User: An aspartate sits in a short loop between two cysteines on my target, a TRASH domain-containing protein from a marine sediment metagenome. How do swaps in an antibody Fv play out around that site?

Target: MMPLPPNTVEVKPENKCDVCGEKNARYYNITYYIHVCGMKCFEEFIVGYNREIEEISRKLLKPDETDAVRKEKDDL

Starting Fv: VH: QVQLKQSDAELVKPGASVKISCKASGYGQYVLLRHWVKQKPEQGLDWIGYINPYSGNTKYNEKFKDKVTLTADKSSSTASMHLNSLTSEDSAVYFCKRKQGNLDYWGQGTTLTVSS VL: DILMTQSHKFMSTSVGDRVSITCKASQDVGSFLAWYQQKPGRSPKVLIYSATKRQTGVPDRFTGSGSGTDFTLTISNVQSEDLTDYFCQQDDSAPYTFGVGTKLELK

Folding the sequences together gives this model.
């Protein structure tokens, strides 16, 4: 069994997974305040979270052009 | 704090289509499910469905599957609900909502009025 | 679909009273039950999740109880701001259905 990620504890299945919404949560991560049913959903969250950070960094490098592009995408 | 900002109220004619948007701001927004709820004054609340904005995975209440299409734009943290072939029965307030751990976040609601 | 029944659409009370709002599920939903408060023109606000657990920032006069099919939201020492609408919702299985609501009114 692989070790749990940092700040991750096992919990009773009293909540639905925040990522998939279907399976009962077996873990809570204190750093991200999320309930997950397993490490696959936790990894999916981490991948998406890292893309969010990358997107924020991109806006800081080109704020004016990025804002205009973002507004056009919001209309789709 | 996490906020869900919905698009403005819409007044539309029967037979038209409409898009209601839900833009997330704050921490951890890209991967958590965006749920949609319909509220009519005397009929209460109906769960419409959800979308995972990162994977694109959706689940629909069968009641709405031919009326509603859920989409998401990964780059803008915006989920959208598309309603087609509008009738007066579609007039309602529509909410988006999101759960993170024990926290529950709701958008401010978007009023849709379908009037001839 | 799981039918969520709130037996009273309206309930009358006075400030300072204790009132209990009930919700019955048509099948066992375990502890996957939430209670929401909604004020006119506003979004629902969760009070209780997992049937019995109070959300952060919710006064301790709000208490959730029950499991399976029978659930109760109890408001002790009712305040004037509590005179509004309350809904239950199950999130055990899709579609995640709501009760029709109970409006708490001044006696």
């Amino acid at each position: 069994m692989m070790p749990l990620p940092p700040n991750t504890v096992e919990v009773k299945p009293e909540n639905k997974c925040d990522v998939c919404g279907e399976k009962n949560a077996r873990y809570y991560n204190i750093t991200y305040y999320i309930h997950v049913c397993g490490m696959k959903c936790f990894e999916e969250f981490i991948v998406g979270y890292n893309r969010e950070i990358e997107e924020i960094s991109r806006k800081l490098l080109k704020p004016d052009e990025t804002d205009a592009v973002r507004k056009e995408k919001d209309d789709l | 704090q996490v906020q869900l900002k919905q698009s403005d109220a819409e007044l539309v004619k029967p037979g038209a289509s409409v898009k209601i948007s839900c833009k997330a701001s704050g921490y951890g927004q890209y991967v958590l499910l965006r749920h949609w709820v319909k509220q009519k004054p005397e009929q209460g609340l109906d769960w419409i469905g959800y979308i995972n904005p990162y994977s694109g995975n959706t689940k629909y209440n069968e009641k709405f599957k031919d009326k509603v299409t859920l989409t998401a734009d990964k780059s803008s943290s915006t989920a959208s609900m598309h309603l087609n072939s509008l009738t007066s029965e579609d007039s309602a307030v529509y909410f988006c909502k999101r759960k993170q751990g024990n926290l529950d976040y709701w958008g401010q609601g978007t009023t849709l009025t379908v009037s001839s | 679909d799981i039918l969520m029944t709130q037996s009273h659409k309206f309930m009358s009370t006075s400030v300072g009273d204790r009132v209990s709002i009930t919700c019955k599920a048509s099948q066992d939903v375990g502890s996957f039950l939430a209670w929401y408060q909604q004020k006119p023109g506003r979004s629902p606000k969760v009070l209780i999740y997992s049937a019995t657990k109070r959300q952060t920032g919710v006064p301790d006069r709000f208490t959730g109880s029950g499991s399976g099919t029978d659930f109760t939201l109890t408001i002790s020492n009712v305040q004037s701001e509590d005179l509004t609408d309350y809904f239950c919702q199950q999130d055990d299985s899709a579609p995640y259905t709501f009760g029709v609501g109970t409006k708490l009114e001044l006696k």

Reply: That is the target's Asp18, and the site also spans nearby strands and a helix. Every structure and binding effect here is computed, not measured. Numbering is sequential along each chain; antibody residues carry VH or VL, and the rest are the target's. Each variant is compared with the incumbent, the best design so far, initially your Fv.

User: What does VH V31K do in CDR-H1?

Reply: Predicted affinity is lower. VH Val31 rests against Phe45 and Gly48 on the target helix. The lysine variant cannot be placed reliably, but a long, charged side chain probably suits this nonpolar patch poorly.

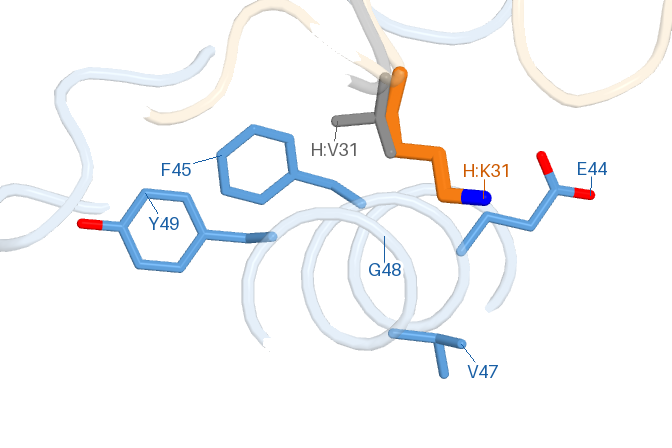
VH V31K near target Phe45 and Gly48, with the old side chain gray, the new one orange and target residues blue. Throughout, dashed lines are the polar contacts of just the one model drawn; the description keeps to bonds found in a majority of the models.

User: What about VH N52T/Y54E/Q100L, across CDR-H2 and CDR-H3?

Reply: This variant scores below the incumbent. VH Asn52 and VH Gln100 hydrogen-bond to the backbones of Val19 and Tyr32, respectively, while VH Tyr54 lies along the helix from Glu44 to Arg51. Leucine cannot make glutamine's side-chain bond, and glutamate might repel Glu44, but the new pose is uncertain and no swap can be singled out.

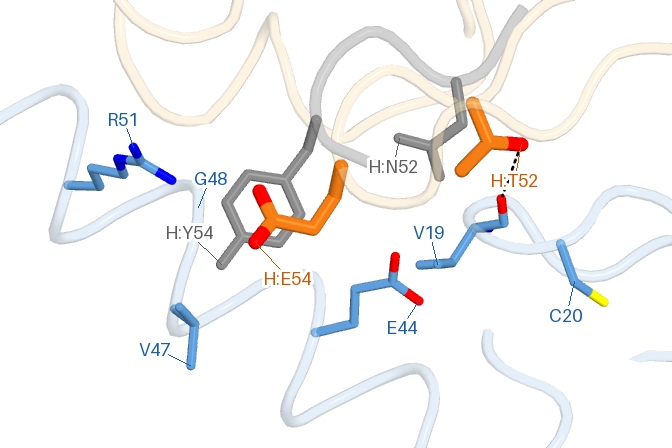
VH Y54E and VH N52T with target Val19, Cys20, Glu44 and Arg51.

User: And VH G28E/Y30L/K99W?

Reply: It is expected to be a much weaker binder. In the incumbent, the VH Gly28 backbone bonds to Glu52, VH Tyr30 covers Gly48, Arg51 and Glu52, and VH Lys99 forms a salt bridge with Asp18. No dependable pose emerges. Removing that bridge and adding an acid near Glu52 are both plausible costs.

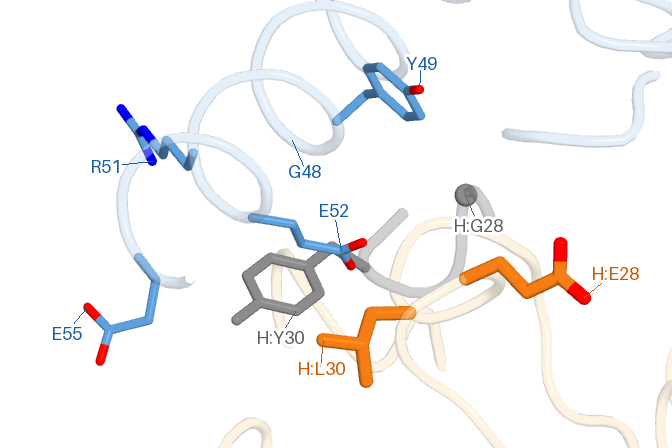
VH Y30L and VH G28E with target Gly48, Arg51 and Glu52.

User: How does VH Y27R fare in CDR-H1?

Reply: Predicted affinity is essentially unchanged, so the incumbent stays. VH Tyr27 leans on Tyr49, which arginine only grazes. That aromatic contact seems dispensable in this design.

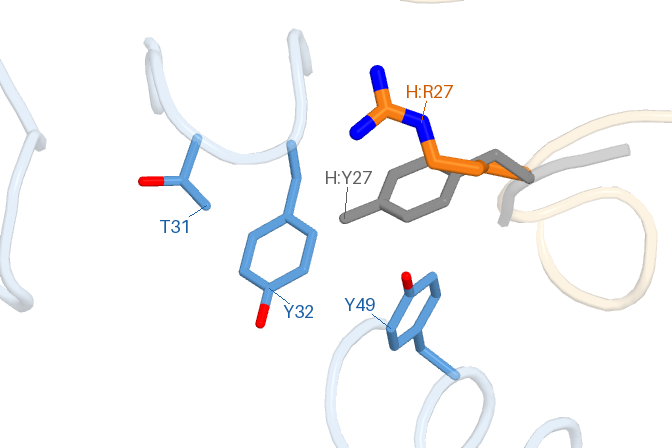
VH Y27R with target Thr31, Tyr32 and Tyr49.

User: What happens with VH N52D/K99R plus VL D91L?

Reply: The combination is predicted to destabilize the complex. The original VH Asn52 bonds to the Val19 backbone, VH Lys99 engages Asp18 and the Lys16 backbone, and VL Asp91 only brushes Lys16. Arginine keeps the positive charge but changes its geometry, and aspartate cannot donate asparagine's hydrogen bond. Without a trustworthy pose, the cause stays open.

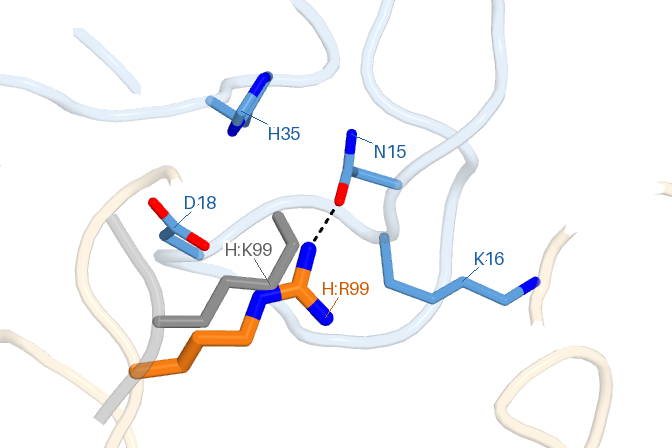
VH K99R with target Asn15, Lys16, Asp18 and His35.

User: And VH G101R with VL S31R/K53R?

Reply: These swaps are predicted to diminish binding. VH Gly101 uses its backbone to bond with Asp18 and the Tyr33 backbone, VL Lys53 pairs with Glu14, and VL Ser31 has no consistent partner. Arginine might crowd the glycine's close approach, though the variant's placement is unresolved and the swaps are not separated.

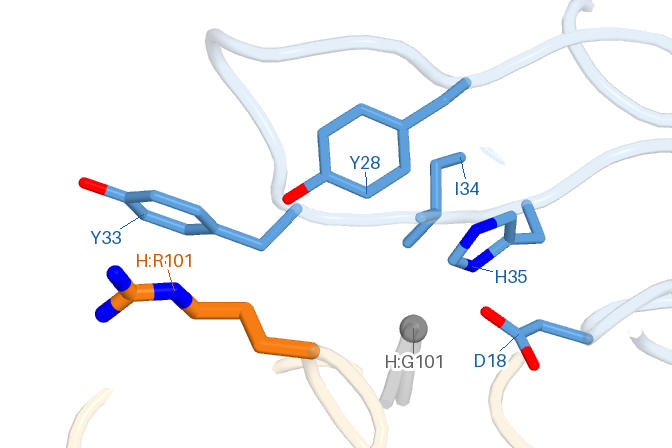
VH G101R with target Asp18, Tyr33, Ile34 and His35.

User: What does VH Q29N do in CDR-H1?

Reply: Predicted affinity is higher, and this becomes the incumbent. Both residues bond to Glu52 through their backbone, so the contacts do not explain the gain. The shorter side chain may sit more comfortably beside the helix.

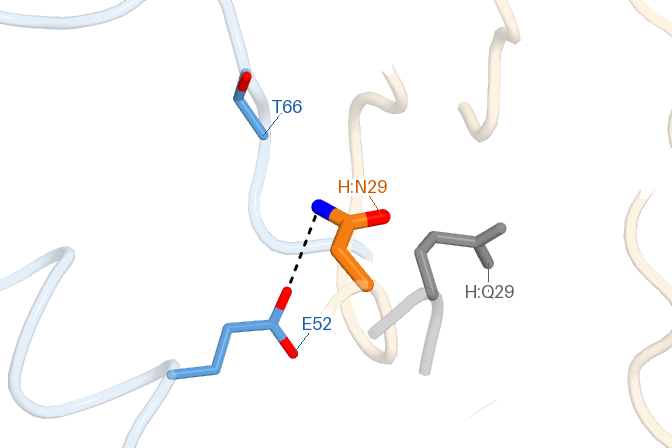
VH Q29N with target Glu52 and Thr66.

User: How about VH L32F, in the same loop?

Reply: It scores below the incumbent. VH Leu32 nestles against Asp18 and Phe45; phenylalanine keeps both and also reaches Ile34. Extra contact need not mean a better fit, and the rigid ring may crowd this spot.

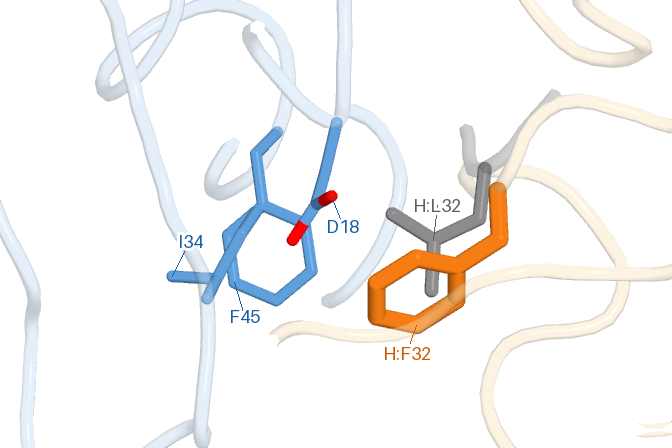
VH L32F with target Asp18, Ile34 and Phe45.

User: What about VL S31N in CDR-L1?

Reply: Predicted binding holds level, and the swap is not kept. Serine and asparagine, both small and polar, merely skim Glu14.

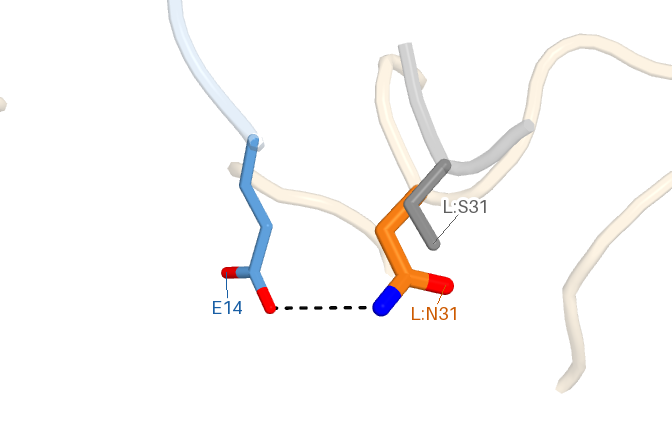
VL S31N beside target Glu14.

User: And VH N29S?

Reply: This variant scores alongside the incumbent, so asparagine stays. Serine preserves the backbone bond to Glu52, which suggests that a short polar residue is enough here.

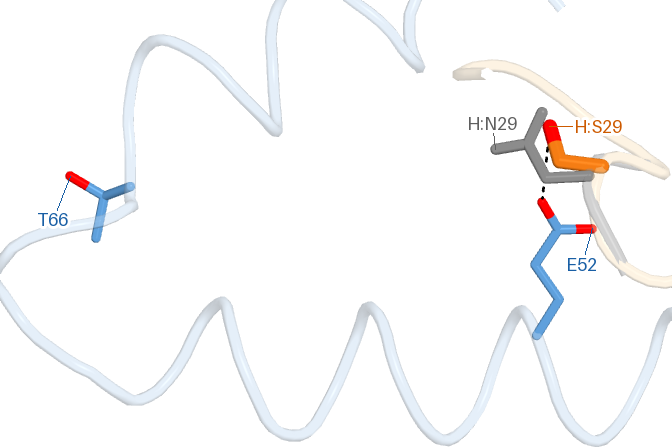
VH N29S with target Glu52 and Thr66.

User: What does VH N52Y do in CDR-H2?

Reply: It is predicted to destabilize the complex severely. VH Asn52 bonds to the Val19 backbone in the cysteine loop. The tyrosine variant has no credible pose; its ring may be too bulky for the space near Val19 and Glu44.

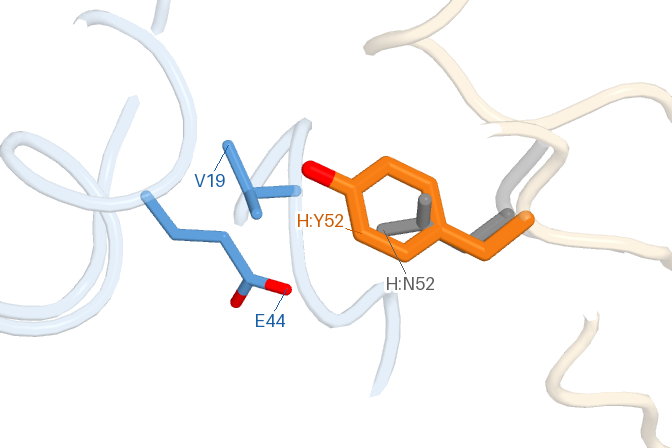
VH N52Y with target Val19 and Glu44.

User: How does VL S31Y fare?

Reply: Predicted affinity hardly moves, and the incumbent stands. Tyrosine lies against Glu14 where serine makes only glancing contact, but the added surface apparently earns little.

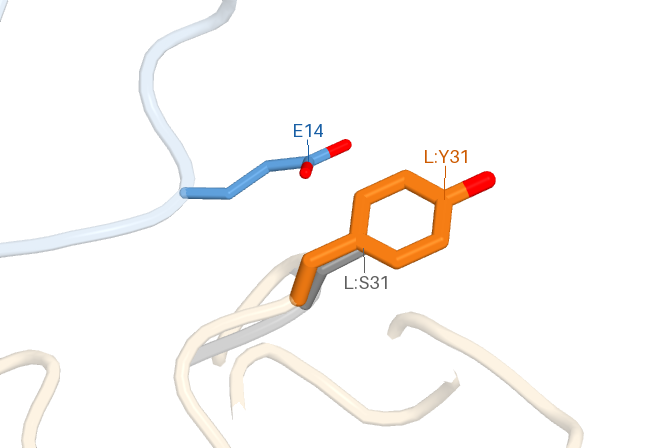
VL S31Y beside target Glu14.

User: And VL S31Q?

Reply: It is expected to bind about as well as the incumbent, so serine remains. Glutamine also makes fuller contact with Glu14. This position appears to be a tolerant edge of the interface.

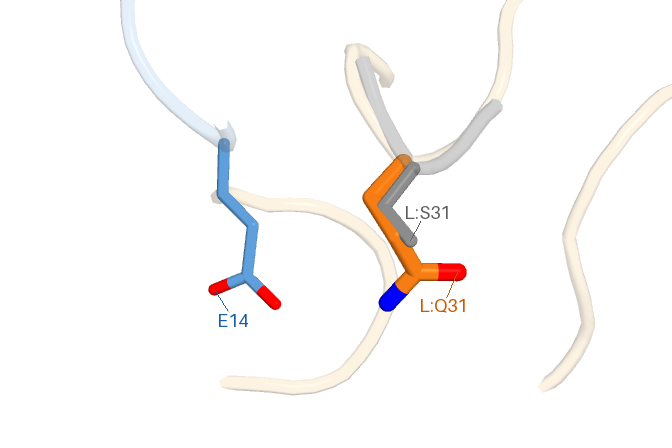
VL S31Q beside target Glu14.

User: What about VH N52Q/L103I with VL D92Y?

Reply: Together they are predicted to boost binding, and all carry forward. VH Gln52 trades asparagine's bond to the Val19 backbone for one to Glu44, plausibly through its longer reach. VH Ile103, like the leucine, has no steady target contact, and VL Tyr92 keeps the aspartate's backbone bond to Lys16.

Elsewhere, VH Gln100 settles against Tyr33, the VH Gly101 backbone gains a bond to His35, and VL Ser31 meets Glu14, while VL Ser50 loses its bond to the Glu14 backbone. The credit belongs to the set as a whole.

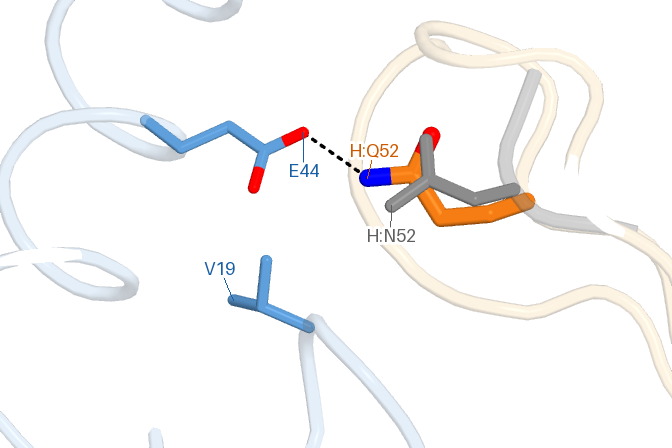
VH N52Q with target Val19 and Glu44.

User: What does VH Y54M do in CDR-H2?

Reply: It is expected to be a stronger binder and becomes the incumbent. VH Tyr54 touches Glu44, Gly48 and Arg51, and hydrogen-bonds to that arginine. Methionine keeps only Glu44 and Gly48, so the contacts alone do not account for the gain. A flexible, nonpolar chain may fit better against the flat helix surface at Gly48.

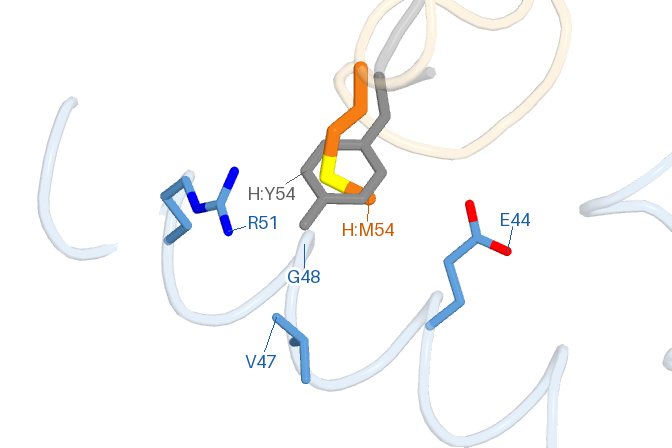
VH Y54M with target Glu44, Val47, Gly48 and Arg51.

User: And VH G101K in CDR-H3?

Reply: Predicted affinity is far lower. The VH Gly101 backbone bonds to Asp18, Tyr33 and His35; lysine loses all of this and simply rests on Tyr33. Contacts shift elsewhere too, with VH Tyr50 leaving Gly21 and VL Phe32 meeting Lys16. A long side chain probably keeps the loop from lying close to the target strand, consistent with the variant carrying arginine here.

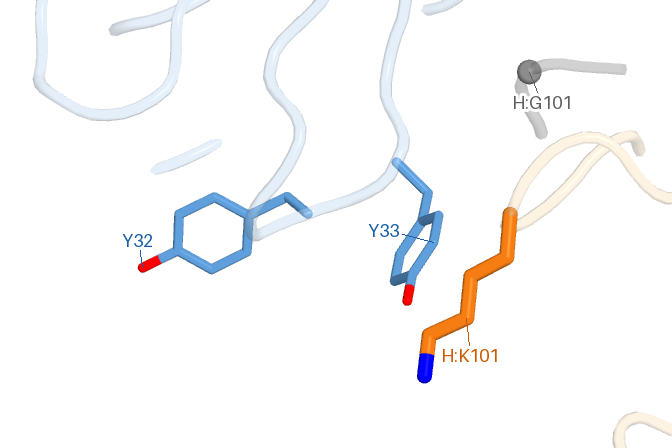
VH G101K with target Tyr32 and Tyr33, the old binder overlaid on the new pose.

User: How about VH V31Y/L33F with VL F32Y?

Reply: This variant scores far below the incumbent. VH Val31 sits against Phe45 and Gly48, VH Leu33 lightly borders the loop from Cys17 to Gly21, and VL Phe32 covers Pro13, Glu14, Asn15 and Asn24. Every swap adds bulk, so crowding is plausible, but the pose is too uncertain to say where.

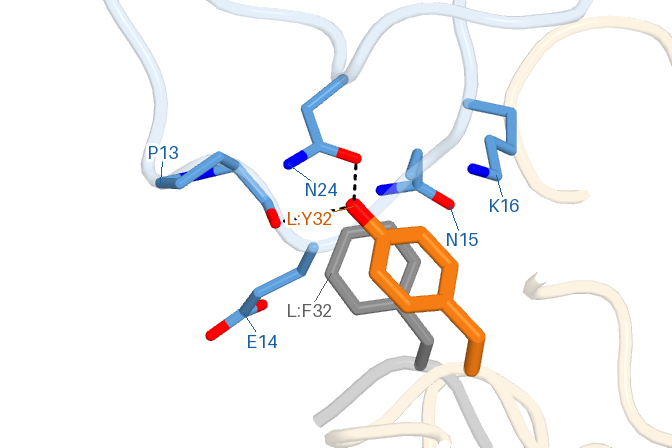
VL F32Y with target Pro13, Glu14, Asn15, Lys16 and Asn24.

User: What does VH L33G do in CDR-H1?

Reply: It is predicted to diminish binding sharply. Leucine's light contact along the cysteine loop shrinks to a trace at Asp18, and neighbours adjust, with VH Tyr50 settling onto Cys20. Such faint contacts hardly explain so large a loss. Leucine may fill space or support the antibody's loops, whereas glycine would leave a gap and a looser backbone.

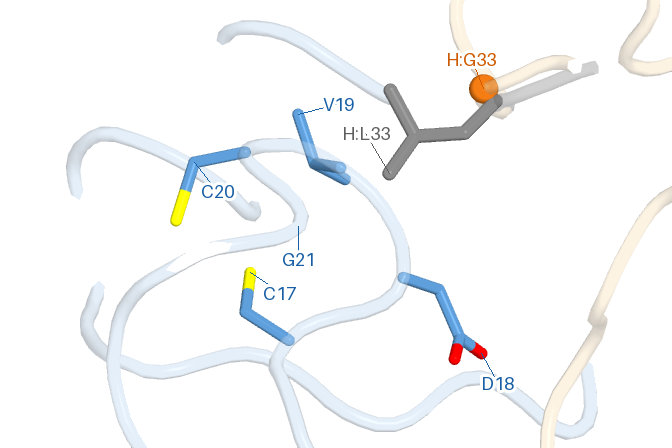
VH L33G beside the target loop from Cys17 to Gly21.

User: Which design is best overall?

Reply: The one carrying VH Q29N/N52Q/Y54M/L103I and VL D92Y. Its predicted affinity is far higher than the starting Fv's, though the modelled interface is only moderately certain.

Final Fv: VH: QVQLKQSDAELVKPGASVKISCKASGYGNYVLLRHWVKQKPEQGLDWIGYIQPMSGNTKYNEKFKDKVTLTADKSSSTASMHLNSLTSEDSAVYFCKRKQGNIDYWGQGTTLTVSS VL: DILMTQSHKFMSTSVGDRVSITCKASQDVGSFLAWYQQKPGRSPKVLIYSATKRQTGVPDRFTGSGSGTDFTLTISNVQSEDLTDYFCQQDYSAPYTFGVGTKLELK

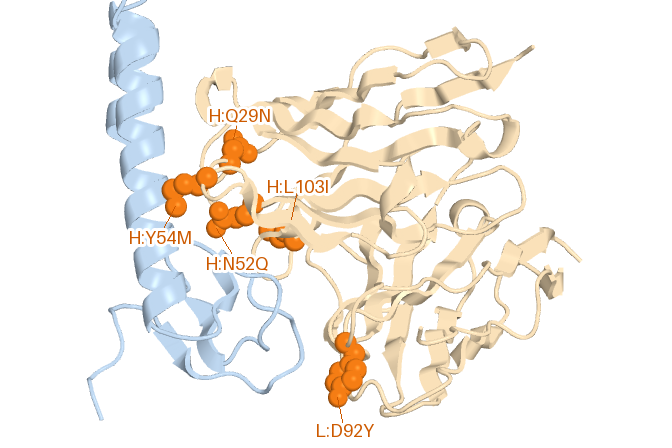
The whole final complex, with the target pale blue, the binder pale orange and side chains that differ from the start as orange spheres.

User: What does this target want from a binder?

Reply: Around Asp18 and the Tyr33 to His35 strand, the predictions favor a close approach: glycine at VH 101 for backbone hydrogen bonds, and leucine at VH 32 and VH 33. VH Lys99 supplies the salt bridge to Asp18, though it is only ever swapped in combination.

Along the helix, they favor compact valine at VH 31 against Phase45's nonpolar patch, flexible methionine at VH 54, and a short polar residue at VH 29, whose backbone meets Glu52. Glutamine at VH 52 reaches Glu44, but its benefit is seen only within a set. The best model also pairs VH Lys59 with Glu22 and VL Lys53 with Glu14, while VH Tyr50, VL Phe32 and VL Tyr96 line the target's loops. VL 31 tolerates varied side chains, and VH 27 accepts arginine, without predicted gain.

The predictions argue against lysine at VH 31 or VH 101, an aromatic ring at VH 32 or VH 52, and removing the side chain at VH 33. Overall, they favor a snug fit over added bulk or extra contacts.